# Design review: a nanobody against Bacillales superoxide dismutase

The target is a superoxide dismutase from Bacillales, an enzyme that converts superoxide into oxygen and hydrogen peroxide.

Target sequence: MADMNAYIHHLNERQPTNEDLIKLQTMAKHLNGAVEHIKNTEDYVPTGKHALPPLPYPYDALEPVISREIMMLHHTVHHQAYVDGLNKAENKMKEAREQNSYELLKHWEREAAFHGSGHYLHTIFWYNMNPNGGGEPKGELLDLIKRDFGSFPMFKKQFSEAAKKVEGVGWDLLVWSARAHRLEILQSERHMLLTQWDTIPLLVIDVWEHAYYLQYKADRGKYVDNWWGLVDWRNVNERFMKARELGWKIYRK

Starting nanobody (VHH) sequence: QVQLQESGGGLVQPGGSLRLSCAASGFTGMNYAMSWVRQAPGEGREWVSVIIVKNGITYYVDSVKGRFTIARDNVKNTLYLLMDSLKSDDTAVYYCAKAGLASFYSEADYWGQGTQVTVSS

In silico complex, binder last:
Amino acid sequence: MADMNAYIHHLNERQPTNEDLIKLQTMAKHLNGAVEHIKNTEDYVPTGKHALPPLPYPYDALEPVISREIMMLHHTVHHQAYVDGLNKAENKMKEAREQNSYELLKHWEREAAFHGSGHYLHTIFWYNMNPNGGGEPKGELLDLIKRDFGSFPMFKKQFSEAAKKVEGVGWDLLVWSARAHRLEILQSERHMLLTQWDTIPLLVIDVWEHAYYLQYKADRGKYVDNWWGLVDWRNVNERFMKARELGWKIYRK
Amino acid sequence: QVQLQESGGGLVQPGGSLRLSCAASGFTGMNYAMSWVRQAPGEGREWVSVIIVKNGITYYVDSVKGRFTIARDNVKNTLYLLMDSLKSDDTAVYYCAKAGLASFYSEADYWGQGTQVTVSS
């Protein structure tokens, strides 16, 4: 844009030639082609165009650990509502920017945080589970679990206790700390509060009552204990391998 | 201002019936859920039933399925809970609640004052 505007200004100082007109058309084509290439070659999500991902299994596939009724409700109603709320917040923030009108910006920023984190965590949650899951991870992920938590049983105990002890509504998370270059167990309140930045969730469990109440009532502990049988360690490992390949080096020397 | 007011509670014998009402005002739109939530003495709150206003789909906890019916009159902006075959375990204060679609079964934006239901012989 700046280079094209500068060239247009230069042309206004002299009579344009046919070659000048061809150059302007070429510059416009390159700019438009670059924009289209960026959109087409990245997994870009346009403003307000988030979508509910399909489950990687049928709605009854996690029975008897998580009932079909819960999976239907949780995916098609609760998760869909996070998607819709995120899209609305993104569109409202875009409108505010275009209109230079920021009176409601605080509200929409908070909506984006709540609904966006809800959407992203639920997506991770679905793909972390498999009807044929369970057991232990293998390879380097297991090695780092041993390094950072002592053993897999010690990790599992700490993760289970953290999930059971979430205050109110929230999540328990196994994350990769991009800053500390290690695994960490964290909680979050609601979706986005009382946790750490510069971390990438690897394994998450939803402990909002909507995740278990119709089946387990108040017994979150039993839900957490049974959920281990669903964990898809292949998915967790795939996320781990991608997360730790993050290439920045922060605070060296 | 959203306001919710329950009525219709009372004393009833086991096997009896009641209809609870929740008068609602200040509502806009249809992208929310309405709920009945009960609390027995010394117990936590229990989400009894939910209706999704936009499409009319309903949900119930297992302990009341087949006995309780949630319904909404859009013209009067009134939520109902029709309770049949009442048991002593149904004794509680019953609250009307409004929640966003992301949060029902966990949280509510607005609560009524509650109405007492007592099932005793």

The site on the target is mostly helical, taking in E69, L73, V77, H78, A81, Y82, F114, E209, H210, Y213 and L214, while loops contribute V169, R190, W208 and K217. The nanobody meets it with CDR3, CDR2 and part of the framework. Numbering is sequential along each chain and follows no antibody scheme.

All structures and outcomes here are computed rather than measured, with effects on binding inferred from how the predicted interfaces are rated. Each mutant is made from, and compared with, the working design, meaning the best one so far.

## 1. I52->M

The CDR2 substitution I52->M makes the nanobody far less likely to bind, by the model. I52 rests against target V77, whereas the methionine mutant cannot be placed reliably on the target. A compact, branched side chain may fit this small hydrophobic contact better than a long, flexible one. I52 stays.

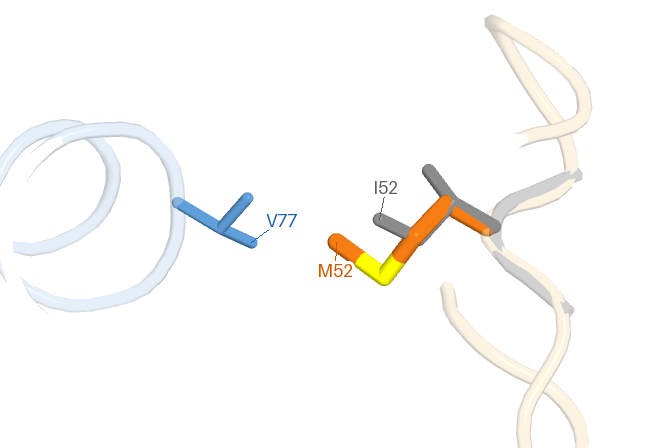
I52->M overlaid on the earlier pose, with the old side chain in gray, the new one in orange and target V77 in blue. Dashes in these pictures mark polar contacts in a single prediction; a bond that most other predictions lack is treated as absent in the text.

## 2. Y105->G

With Y105->G in CDR3, predicted affinity decreases sharply. The tyrosine lies against target L73, H210, Y213 and L214, and no dependable complex is predicted without it. Glycine presumably leaves this largely hydrophobic patch uncovered and may also loosen the loop. The working design is unchanged.

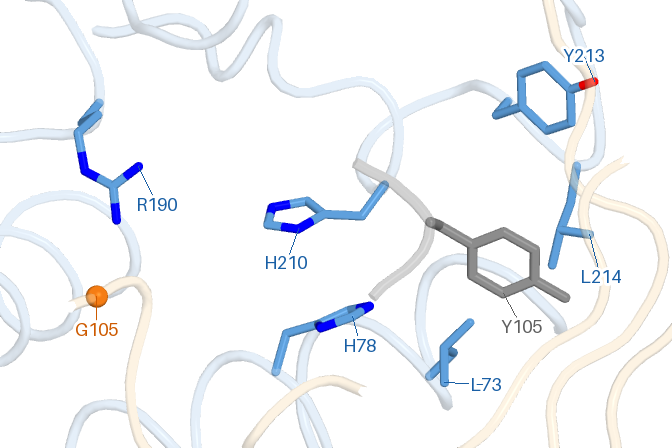
Y105->G on the earlier pose, with target L73, H210, Y213 and L214.

## 3. E107->F

Predicted affinity is much lower after E107->F in CDR3. The glutamate touches target V169 and W208 and forms a salt bridge with R190, while the mutant's position is uncertain. Phenylalanine removes the charge and brings a rigid ring, so either bulk or lost polarity could be responsible. The substitution is dropped.

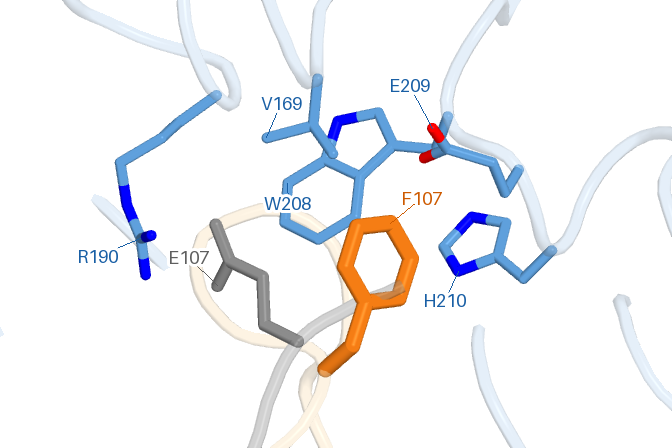
E107->F superimposed on the earlier pose, near target V169, R190 and W208.

## 4. I52->V, F104->Y, Y105->I

Combining I52->V in CDR2 with F104->Y and Y105->I in CDR3 greatly decreases predicted affinity. In the working design, F104 sits against target L73, V77 and H78, sharing V77 with binder I52 and L73 with binder Y105. The mutant has no convincing placement and is set aside. Reshaping this connected cluster may spoil its fit, but no single substitution can be blamed.

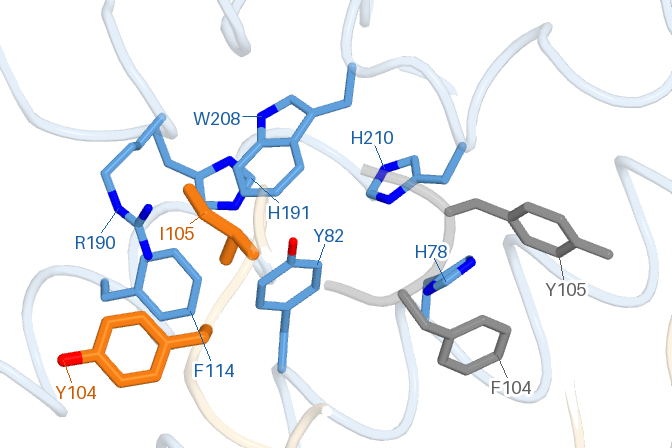
Y105->I and F104->Y on the earlier pose, with target H78, Y82, W208 and H210.

## 5. I52->L, Y59->L, F104->V

The mutant carrying I52->L, Y59->L and F104->V is much less likely to bind, by the model. The original residues cover target L73, V77 and H78, with Y59 of CDR2 leaning on L73. All the replacements are hydrophobic, yet no reliable complex emerges, which suggests that shape and reach matter along this helix. None is kept.

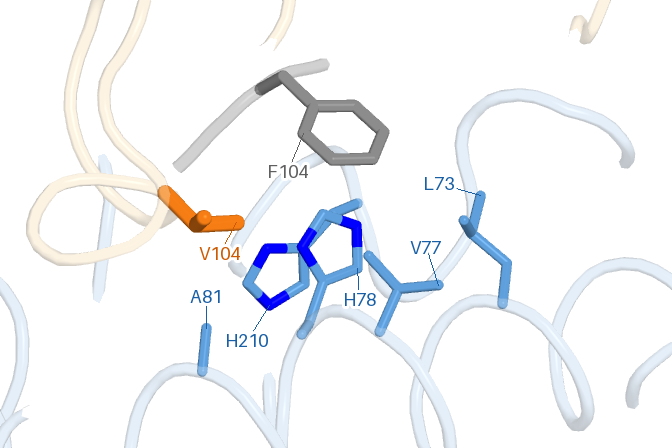
F104->V laid over the earlier pose, beside target L73, V77 and H78.

## 6. L101->W

L101->W in CDR3 brings a large decrease in predicted affinity. L101 hydrogen-bonds to target H78 through its backbone, which tryptophan could also do, so that contact does not explain why the mutant cannot be positioned with confidence. The bulky indole may crowd the neighbouring helix. Leucine is retained.

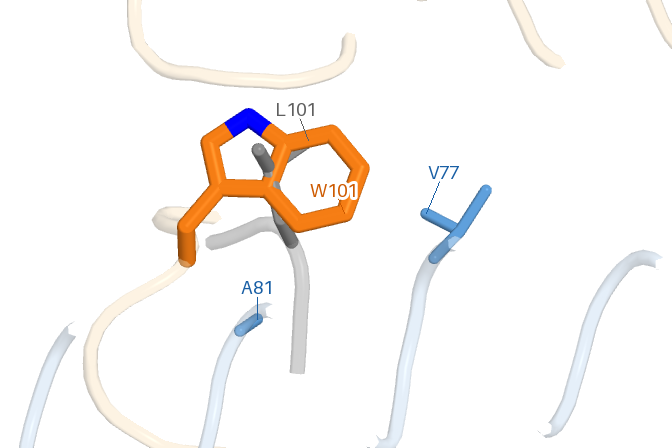
L101->W on the earlier pose, next to target V77 and A81.

## 7. S103->T

With S103->T in CDR3, predicted affinity increases. Serine only grazes target H78, F114 and W208, whereas threonine settles against F114 and W208. Its extra methyl group probably fills space beside these aromatic rings without giving up the hydroxyl. This mutant becomes the working design.

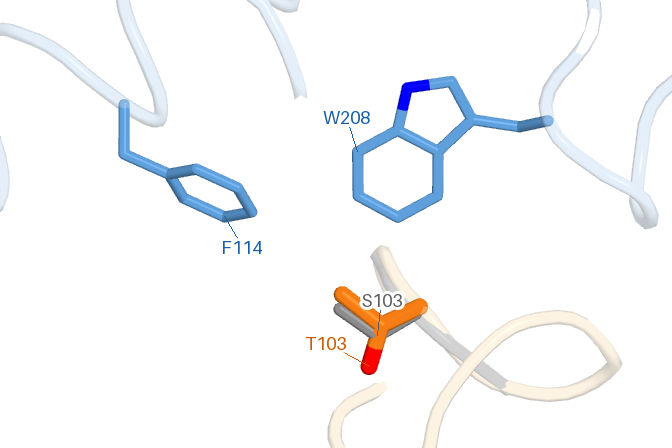
S103->T with target F114 and W208.

## 8. Y105->V

Y105->V leaves predicted affinity far lower. In the current working design, the tyrosine contacts target L73, H210 and L214; with valine, the model finds no trustworthy arrangement. Although hydrophobic, valine is short and branches next to the backbone, so it may fail to reach across the patch. It is not carried forward.

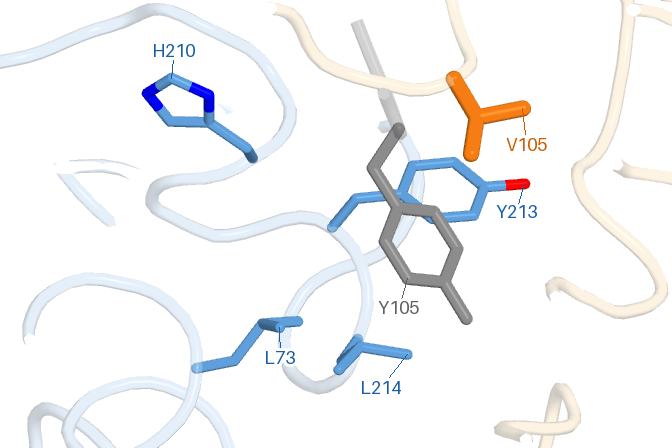
Y105->V overlaid on the earlier pose, among target L73, H210, Y213 and L214.

## 9. Y105->L

Y105->L makes the nanobody more likely to bind, by the model. Leucine gives up target L73 but stays against H210 and L214, and its backbone now hydrogen-bonds to that of H210. Elsewhere, binder Y59 gains contact with target E69 and L214, and framework V61 with target Y213.

Longer than valine and smaller than tyrosine, leucine may cover the patch while letting the nanobody sit closer. L105 joins T103 in the working design.

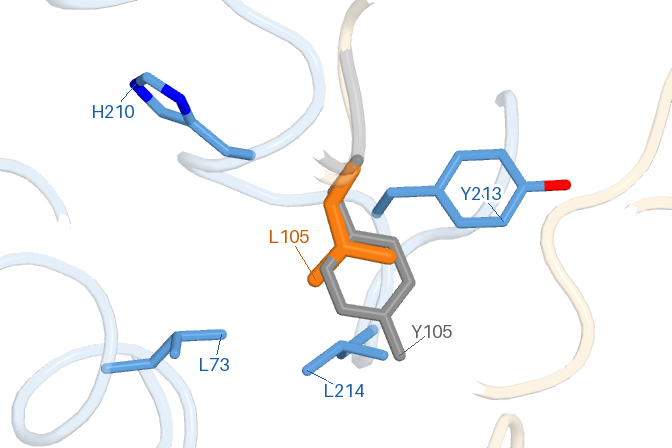
Y105->L with target L73, H210, Y213 and L214.

## 10. L105->F, S106->D, E107->F

Predicted affinity decreases steeply when L105->F, S106->D and E107->F are made together. This CDR3 stretch normally hydrogen-bonds to the target backbone at E209 and H210 and pairs with target R190, but the mutant's contacts cannot be assigned reliably. E107->F is already unfavorable alone, and aspartate may be repelled by target E209, though the effects are not separated here. The working design stands.

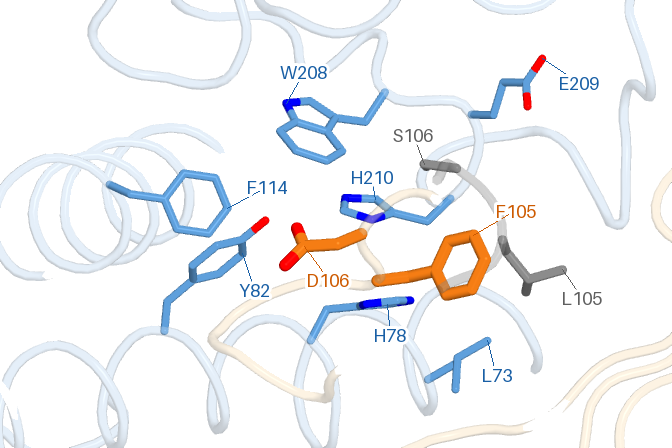
L105->F and S106->D on the earlier pose, with target L73, W208, E209 and H210.

## 11. S106->G

After S106->G, the nanobody is far less likely to bind, by the model. S106 nestles against target W208 and hydrogen-bonds to the backbone of E209 and H210. Glycine yields no credible complex, plausibly because it lacks the hydroxyl and makes the loop more flexible. Serine stays.

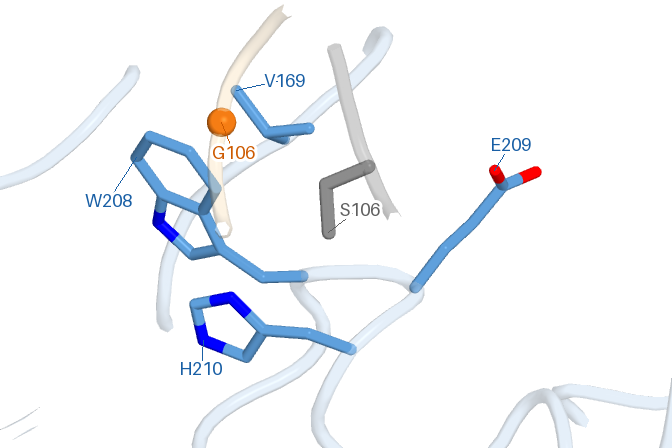
S106->G superimposed on the earlier pose, near target W208, E209 and H210.

## 12. S106->K

S106->K gives a much lower predicted affinity. Lysine might seem a good partner for target E209, but serine bonds to that residue's backbone, close beside target W208. The mutant has no well-defined position, which suggests that a long, charged side chain has too little room there. It is discarded.

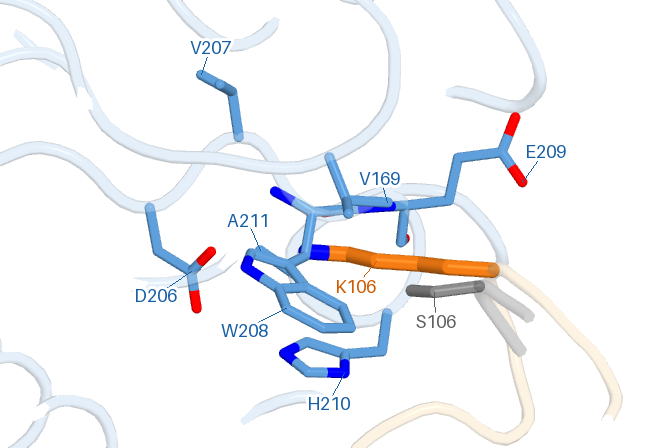
S106->K on the earlier pose, with target D206, W208, E209 and H210.

## 13. Y59->I, T103->Y, E107->Q

Predicted affinity is higher with Y59->I, T103->Y and E107->Q together. In CDR2, I59 keeps target L73 and L214 but loses E69. In CDR3, Y103 keeps target F114 but loses W208, and Q107 retains target V169 without the W208 contact or the R190 salt bridge. Binder F104 also loses contact with target L73.

These losses do not explain the gain. Isoleucine may suit the target's leucines, and tyrosine its aromatic F114, but neither substitution is tested alone. All three enter the working design.

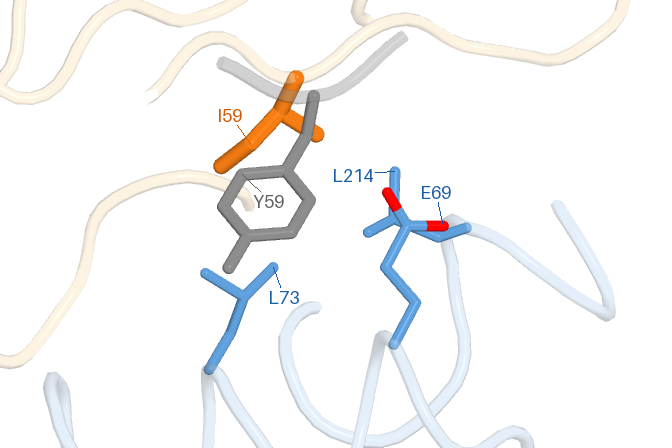
Y59->I with target E69, L73 and L214.

## 14. L105->R

Predicted affinity decreases greatly with L105->R. Leucine lies against target H210 and L214 and shares a backbone hydrogen bond with H210, whereas arginine leaves the complex unresolved. Its long, charged side chain is probably costly to bury on this mostly nonpolar surface. L105 remains.

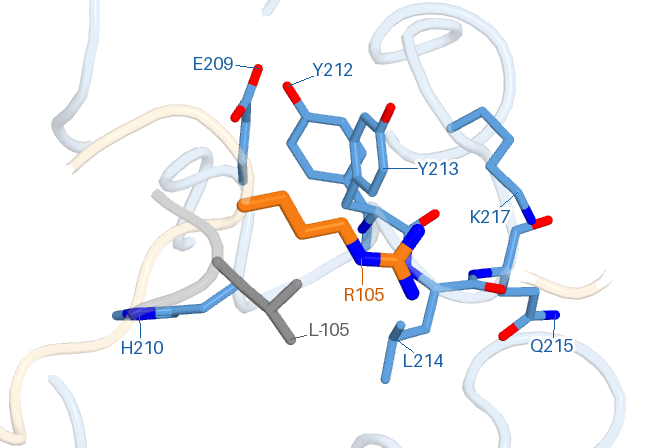
L105->R laid over the earlier pose, near target H210, Y213, L214 and K217.

## 15. L101->H, F104->Y, S106->T

Together, L101->H, F104->Y and S106->T make binding much less likely, by the model. L101 and F104 both engage target V77 and H78, and S106 adjoins target W208. The mutant cannot be placed dependably and is not kept. Added polarity near target V77 or an extra methyl at binder position 106 could each be at fault.

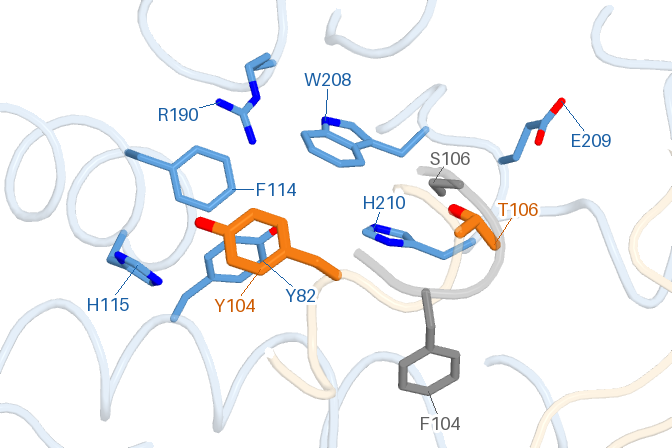
S106->T and F104->Y on the earlier pose, with target Y82, W208, E209 and H210.

## 16. A102->G, F104->M, L105->I

The CDR3 combination A102->G, F104->M and L105->I has far lower predicted affinity. A102 touches target Y82, and its backbone hydrogen-bonds to H78 and Y82. The mutant's own contacts are uncertain. Glycine may loosen that anchor, methionine lacks the flat ring that meets target V77 and H78, and isoleucine may fit poorly against target H210. Their separate effects are unknown, and none is adopted.

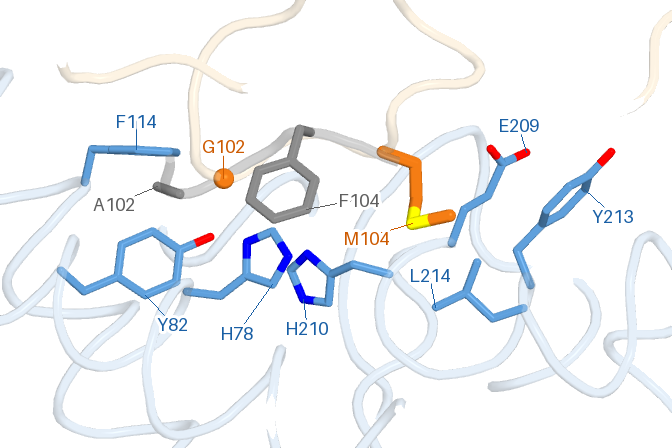
A102->G and F104->M with target H78, Y82, F114 and H210.

## 17. I59->Y, A102->P, S106->D

With I59->Y, A102->P and S106->D, predicted affinity decreases sharply. I59 contacts target L73 and L214, while A102 and S106 supply CDR3 hydrogen bonds; the mutant gives no reliable interface. Earlier working designs tolerate Y59, so suspicion falls on the other substitutions. Proline removes a backbone hydrogen-bond donor, and aspartate brings negative charge toward target E209. The working design is unchanged.

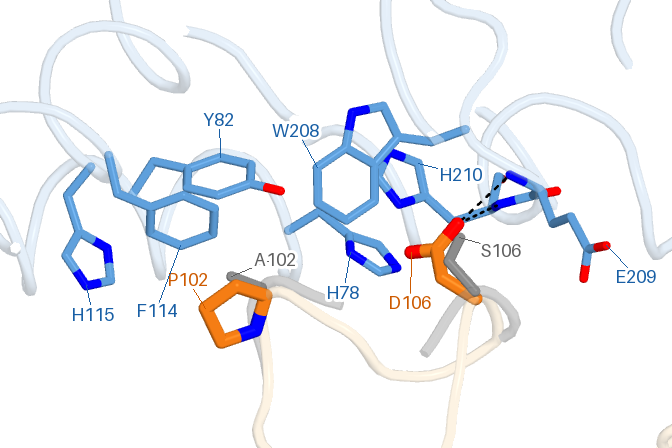
A102->P and S106->D with target H78, Y82, W208 and E209.

## The final design

Mutant 13 is the best overall, differing from the start by Y59->I, S103->Y, Y105->L and E107->Q. Its predicted affinity is far higher than that of the start, although confidence in the modelled interface is moderate.

Final sequence: QVQLQESGGGLVQPGGSLRLSCAASGFTGMNYAMSWVRQAPGEGREWVSVIIVKNGITIYVDSVKGRFTIARDNVKNTLYLLMDSLKSDDTAVYYCAKAGLAYFLSQADYWGQGTQVTVSS

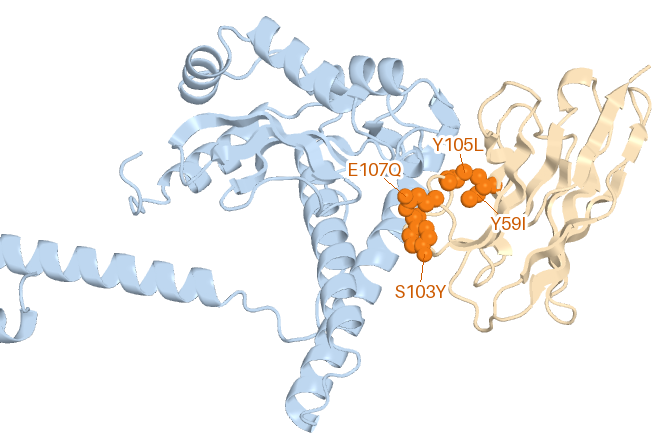
The whole final complex, with the target in pale blue, the nanobody in pale orange and side chains that differ from the start as orange spheres.

## What this target wants from a binder

The predictions favor a CDR3 that combines hydrogen bonds involving the backbone with closely fitted side chains. Binder L101 and A102 anchor at target H78 and Y82, and F104 lays its ring against target V77 and H78. Binder L105 and S106 bond to the target backbone around E209 and H210. Leucine is the preferred residue tried at 105, and the small, polar serine at 106.

Binder position 103 appears to benefit from more nonpolar surface than serine offers toward target F114. Position 107 accepts glutamate or, in the final combination, glutamine, so the salt bridge to target R190 is dispensable in that setting.

In CDR2, the branched hydrophobic residues I52 and I59 cover target V77, L73 and L214. The framework adds contacts that no substitution tests: W47 with target E209 and Y213, V61 with target Y213 and K217, and a salt bridge from K65 to target E69.

The predictions disfavor methionine at binder position 52, tryptophan at 101, glycine, valine or arginine at 105, glycine or lysine at 106, and phenylalanine at 107. They also favor keeping A102 and F104, though that evidence comes only from combined substitutions.